Nanobody design against a RidA family protein from Bacteroidota

Target sequence: MRTNWSSNTKLEKDFGFSRAVQIGNTLEVSGTSALEGTKIIGIGDITLQTEYIIKKIEFTLEEAGFSLADVVRTRIFIKDISKWEEVAQVHSYLFGTVMPASTLVEVSNLIHPDLLLEIEAQAVKENT

Starting nanobody, numbered sequentially along the chain, as is the target: EVQLVESGGGLVQAGGSLRLSCAASGSISSIRIMGWYRQAPGKQRVVVASIFSGGSTRYSNSVKGRFTISRDNAKNTVYLQMNSLKPEDTAVYYCWLYINPRDNYWGQGTQVTVSS

The predicted pose of the binder on its target:
């Protein structure tokens, strides 16, 4: 069974995407940034943006009946690769016992200059 | 060291209210995130609400509109105002204070029981 989880934003409707998509025991969480409504959290602070993003993902996971412990993959899109260690420290703490497969790569731009990174995640639950 | 003291839990009838507090004692740097988690019997501990140093908040959908998180930075204290309580809110509630990736603290938990 497929479930499209929504935050009911105009962008989701206009761009044609979901906050997350669930098929059976799998959940695909869309690229998540440090954006709350129209407000950008942690301008100039990549550590805070990473913290905020992972917490935002955690809330999305819980809404769909998943948790951070179910995360099997993260993909991290960073504007300035020289800042990778700051992102890695947060990721290591929050996922240190989970140990997801992970990718971190530099990108030319995100949709707003004050967004320093974006993270997508995949979660899988065992049946029962 | 830093110690967290949770208070405000207890037994309440459905529809009632409780206010949880969690105060940090000791020498502590500026706290970047404060949050509340809960663990119902036989379930995993799950996030309920978070508040960031800039005042931004986030709530689980199960409590949105009923619970309010707030913080008093001068006292290093986080609060959870729980209104319109339901039996499914019964759980041990834990506070979590986060300073940086290597420096964060969990409370010991306070029981909230909501009777029907």
């Amino acid at each position: 069974m497929r479930t499209n989880w929504s935050s009911n934003t105009k962008l989701e409707k206009d761009f044609g995407f979901s906050r997350a998509v669930q098929i059976g025991n799998t959940l695909e969480v869309s690229g998540t940034s440090a954006l709350e409504g129209t407000k950008i959290i942690g301008i100039g602070d990549i550590t805070l943006q990473t913290e905020y993003i992972i917490k935002k993902i955690e809330f999305t996971l819980e809404e769909a009946g998943f948790s951070l412990a179910d995360v099997v993959r993260t993909r991290i899109f960073i504007k300035d690769i020289s800042k990778w260690e700051e992102v890695a420290q947060v990721h290591s703490y929050l996922f240190g016992t989970v140990m997801p497969a992970s990718t971190l790569v530099e990108v030319s731009n995100l949709i707003h200059p004050d967004l320093l990174l974006e993270i997508e995640a995949q979660a899988v639950k065992e049946n029962t | 060291e830093v110690q967290l003291v949770e208070s405000g839990g207890g037994l309440v009838q459905a529809g009632g209210s409780l206010r949880l507090s969690c105060a940090a004692s000791g020498s502590i740097s500026s706290i970047r995130i404060m949050g509340w988690y809960r663990q119902a019997p036989g379930k995993q501990r799950v996030v309920v609400a978070s508040i960031f140093s800039g005042g931004s908040t986030r709530y689980s959908n199960s409590v949105k509109g009923r619970f309010t998180i707030s913080r008093d930075n001068a006292k290093n204290t986080v609060y959870l105002q729980m209104n319109s309580l339901k039996p499914e809110d019964t759980a041990v509630y834990y506070c979590w204070l986060y300073i940086n990736p290597r420096d964060n603290y969990w409370g010991q938990g306070t029981q909230v029981t909501v009777s029907s």

All structures and binding effects here are predicted by computation, and none has been measured.

1. What does P101->V do in the nanobody's CDR3, where proline rests against target Q89 and V90? It is predicted to destabilize the complex, so the starting design remains the running best. The variant has no reliable pose; proline's rigid ring may help shape the loop.

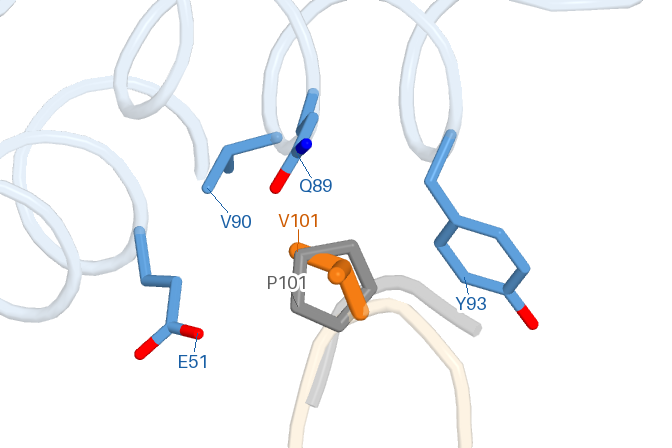
P101->V near target Q89, V90 and Y93, with the old side chain gray, the new one orange and target residues blue. In every panel, a dashed line is a polar contact in that particular model; the text goes by what most predictions agree on, which may be fewer bonds.

2. How do R32->K and I99->V fare together? In CDR1, R32 forms salt bridges with target D45 and E51 and touches L48, while I99 in CDR3 has no lasting contact. The pair is predicted to diminish binding. Lysine keeps the charge, but the pose is uncertain and neither replacement can be singled out.

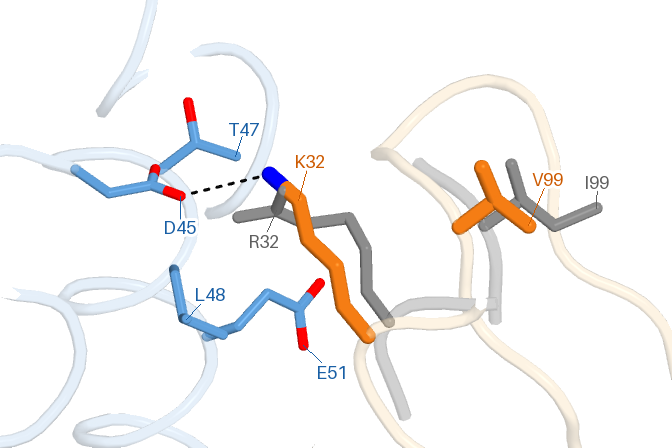
R32->K and I99->V, with target D45, T47, L48 and E51.

3. What follows from F52->Y with P101->G? CDR2's F52 lies against target L48, Y52 and K55, and P101 against Q89 and V90. The complex is predicted to be greatly destabilized. No dependable pose emerges, so the added hydroxyl and a looser loop are both possible causes.

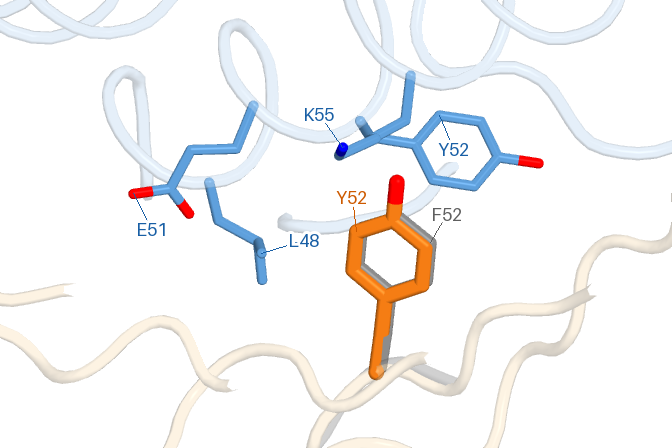
F52->Y overlaid on the earlier design's pose, with target L48, E51, Y52 and K55.

4. What about N104->D in CDR3, where asparagine hydrogen-bonds to target Y93 and leans on it? This replacement is predicted to boost binding greatly, and it enters the running best. Aspartate keeps both contacts and adds a backbone hydrogen bond to Y93, while nanobody R32 and F52 now press against target E51. A carboxylate may accept the tyrosine's hydrogen bond better than an amide does.

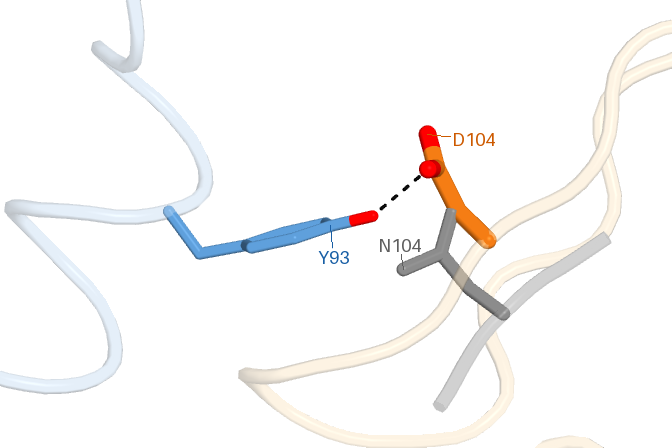
N104->D beside target Y93.

5. How does R102->D affect CDR3, where arginine only grazes target Q89 and Y93? The charge reversal is predicted to destabilize the complex, and the running best keeps R102. Aspartate merely brushes Y93, and such faint contacts do not explain the result.

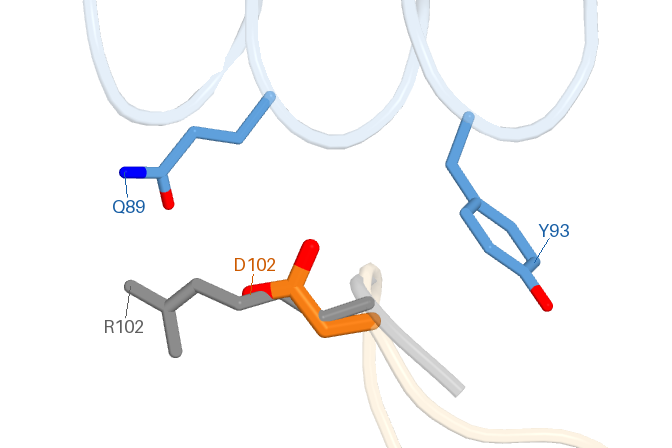
R102->D near target Q89 and Y93.

6. What happens with R58->T in CDR2? Arginine forms a salt bridge with target E36, hydrogen-bonds to Y52, and lies against F59 and the similarly charged K56. Binding is predicted to diminish sharply. Threonine retains only F59, and the nanobody's I33 and S60 lose contacts with target K55 and E62, respectively. The side chain is probably too short to span this patch.

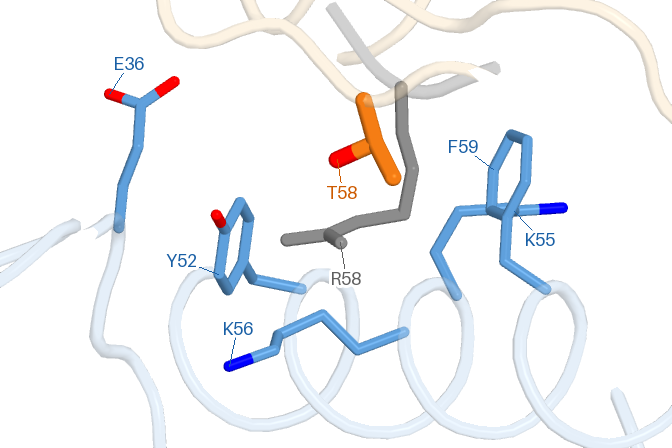
R58->T with target E36, Y52, K55, K56 and F59.

7. Where does R32->I lead when paired with D103->W? In the running best, R32 touches target E51 and forms a salt bridge with it, while CDR3's D103 skims Y93. This step is predicted to destabilize the complex severely. Isoleucine cannot form that bridge and tryptophan adds bulk, but the pose is too uncertain to show which matters.

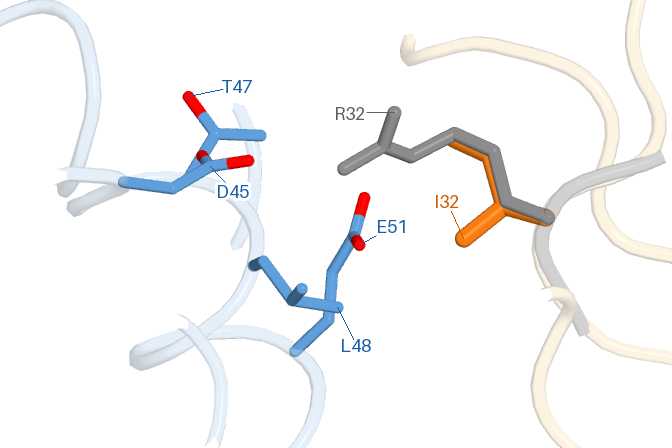
R32->I overlaid on the earlier design's pose, with target D45, T47, L48 and E51.

8. How do R32->Q and P101->Y compare with the arginine that pairs with target E51 and the proline that meets Q89 and V90? Together they are predicted to diminish binding greatly. No trustworthy pose results, and either the lost charge or the altered loop could be responsible.

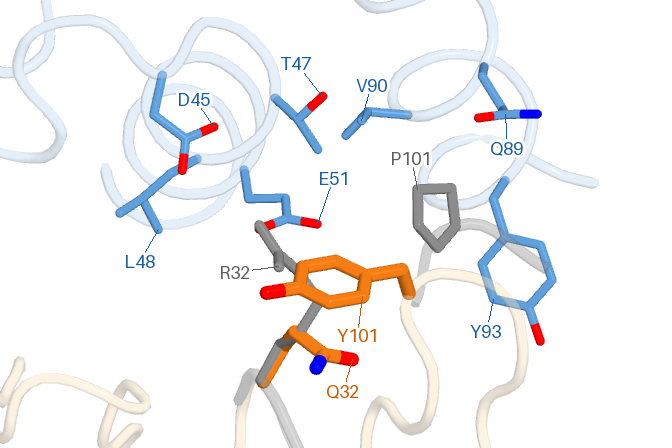
P101->Y and R32->Q overlaid on the earlier design's pose, with target residues including E51, Q89 and V90.

9. What comes of combining R58->L with R102->D? R58 bonds with target E36 and Y52 and lies against K56 and F59, whereas R102 hardly reaches Q89 and Y93. The pair is predicted to stabilize the complex, and both join N104->D in the running best. Leucine nestles against target Y52, K55, K56 and F59, while D102 just brushes Y93. Nanobody T57 gains a backbone hydrogen bond to target E36 and S60 meets F59, though Q44, F52 and S60 each lose a contact. Since R102->D alone was unfavorable, leucine probably supplies the gain, fitting against aromatic rings and lysine stems without putting a positive charge beside K56.

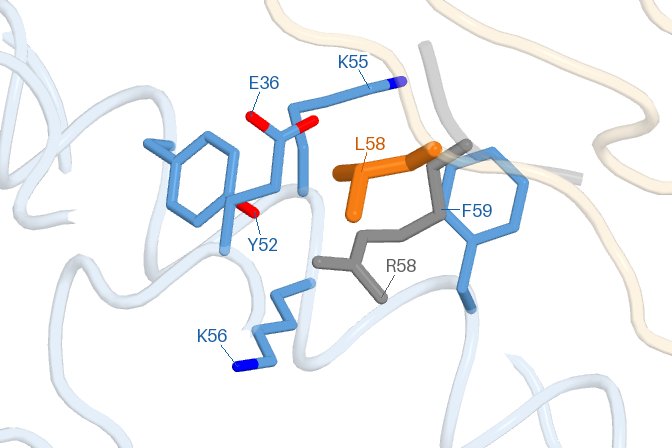
R58->L with target E36, Y52, K55, K56 and F59.

10. What is the effect of S56->K with N100->A? S56 in CDR2 touches target I41, and N100 in CDR3 has no consistent partner. The two are predicted to destabilize the complex markedly. Lysine adds a salt bridge with target E36 and touches I41 and Y52, while alanine stays unengaged. However, nanobody T57 loses its backbone bond to E36 and S60 leaves target F59. CDR2 may have shifted, though neither replacement is tested alone.

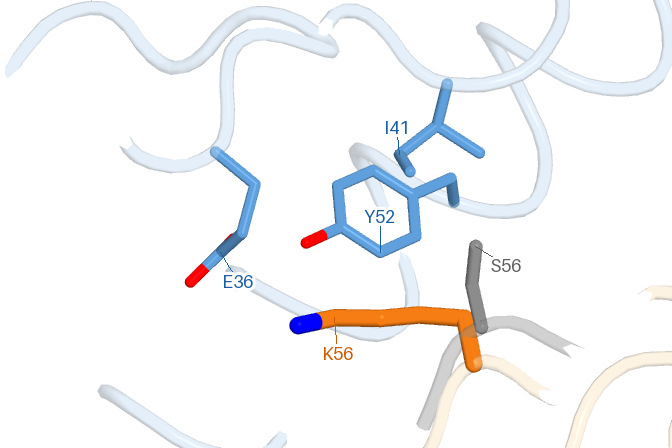
S56->K with target E36, I41 and Y52.

11. And R32->E with S56->N, replacing the partners of target E51 and I41? A steep fall in binding is predicted. Glutamate touches target L48 but sits near E51, probably turning attraction into repulsion. Asparagine keeps I41 and hydrogen-bonds to target E36, yet the nanobody's T57 and S60 contacts again disappear, so either replacement could contribute.

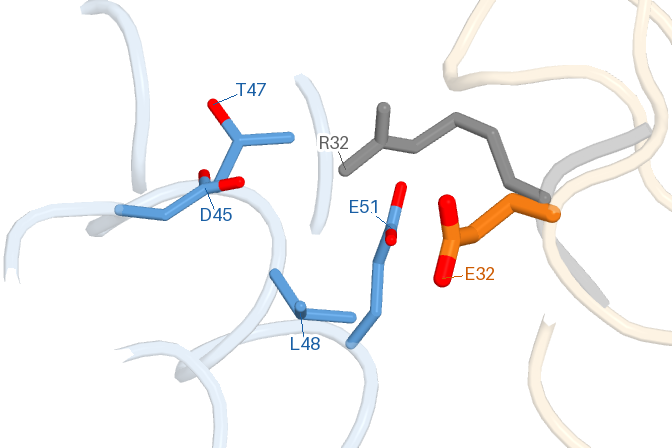
R32->E with target D45, T47, L48 and E51.

12. What if R32->K comes with S56->R, again where the old residues meet target E51 and I41? The complex is predicted to be strongly destabilized. With no reliable pose, the contacts offer no explanation, and the two effects cannot be separated.

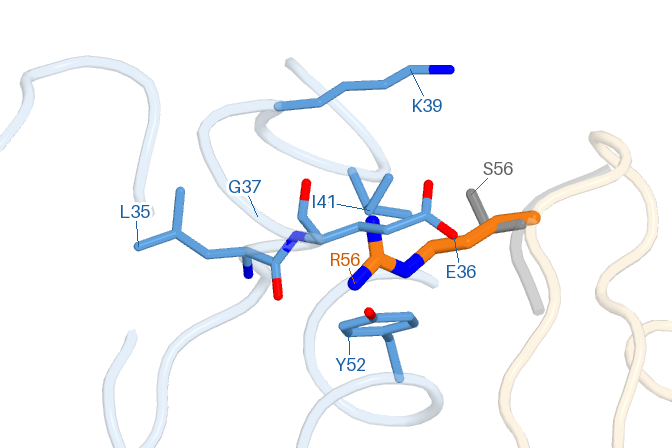
S56->R overlaid on the earlier design's pose, with target residues including E36, I41 and Y52.

13. What does Y98->F change in CDR3, where tyrosine hydrogen-bonds to target E51 and rests on E51, Y93 and L94? Removing the hydroxyl is predicted to diminish binding substantially. The ring keeps all three neighbors, but the hydrogen bond is gone, which likely accounts for much of the loss. Nanobody T57 and P101 also let go of target E36 and V90, respectively.

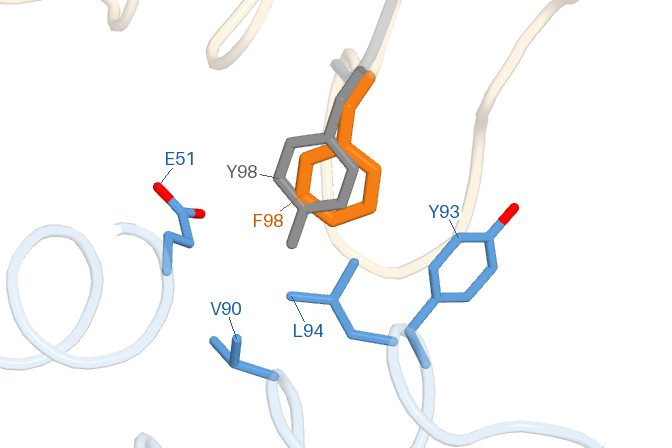
Y98->F with target E51, V90, Y93 and L94.

14. How does Y98->R play out at the same site, among target E51, Y93 and L94? It is predicted to destabilize the complex greatly. Arginine forms a salt bridge with E51 and touches Y93 and L94, but the same T57 and P101 contacts are lost. The site seems to need tyrosine's combination of a rigid ring and a hydrogen-bond donor.

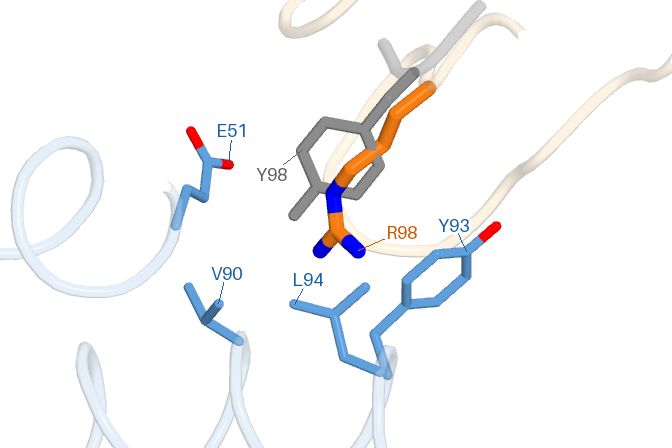
Y98->R with target E51, V90, Y93 and L94.

15. What results from L58->E, where the nanobody's leucine lies against target Y52, K55, K56 and F59? This step is predicted to diminish binding heavily, leaving the running best unchanged. Glutamate touches only F59 and forms no salt bridge with either lysine, and nanobody S60 loses its own F59 contact. Nonpolar coverage appears to matter more here than opposite charge.

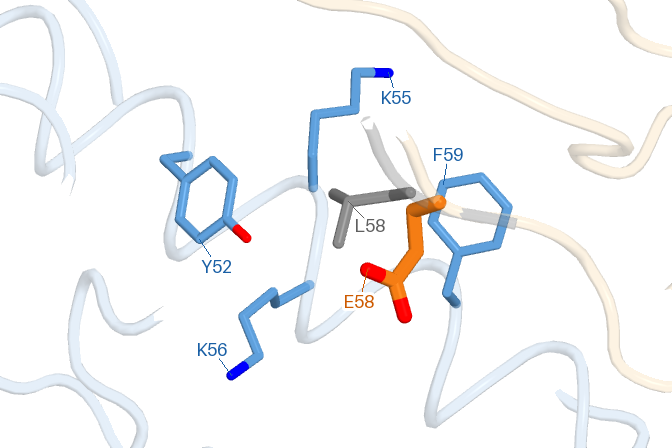
L58->E with target Y52, K55, K56 and F59.

The overall best design comes from step 9 and carries R58->L, R102->D and N104->D. It has a confidently modelled interface and is predicted to bind far better than the start.

Final sequence: EVQLVESGGGLVQAGGSLRLSCAASGSISSIRIMGWYRQAPGKQRVVVASIFSGGSTLYSNSVKGRFTISRDNAKNTVYLQMNSLKPEDTAVYYCWLYINPDDDYWGQGTQVTVSS

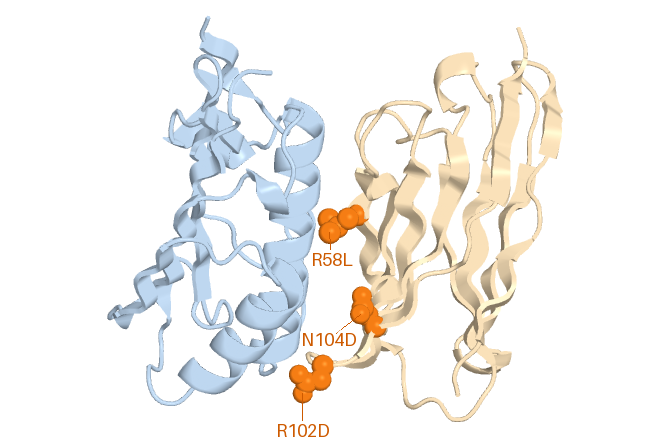
The whole final complex, with the target pale blue, the nanobody pale orange and side chains that differ from the start as orange spheres.

What, then, does this target want from a binder? The predictions favor covering its helical patch of Y52, K55, K56 and F59 with nonpolar side chains, notably leucine at nanobody position 58, alongside F52. Around target E51 and Y93, they favor tyrosine at nanobody position 98 and aspartate at 104, each making a hydrogen bond. Arginine at 32 is worth keeping opposite E51, although it was only ever replaced alongside another residue. Proline at 101 suits target Q89 and V90.

The nanobody framework also contributes in the model, though it was never varied: Y37 hydrogen-bonds to target K55 and E58, V47 lies against F59, and N61 bonds to E63.

The predictions disfavor threonine or glutamate at nanobody position 58, phenylalanine or arginine at 98, and valine at 101. Larger residues at 56 appeared only in unfavorable pairs, and D102 is carried along with no evidence that it helps. A new salt bridge is no guarantee of better predicted binding, especially when neighboring contacts are lost along the way.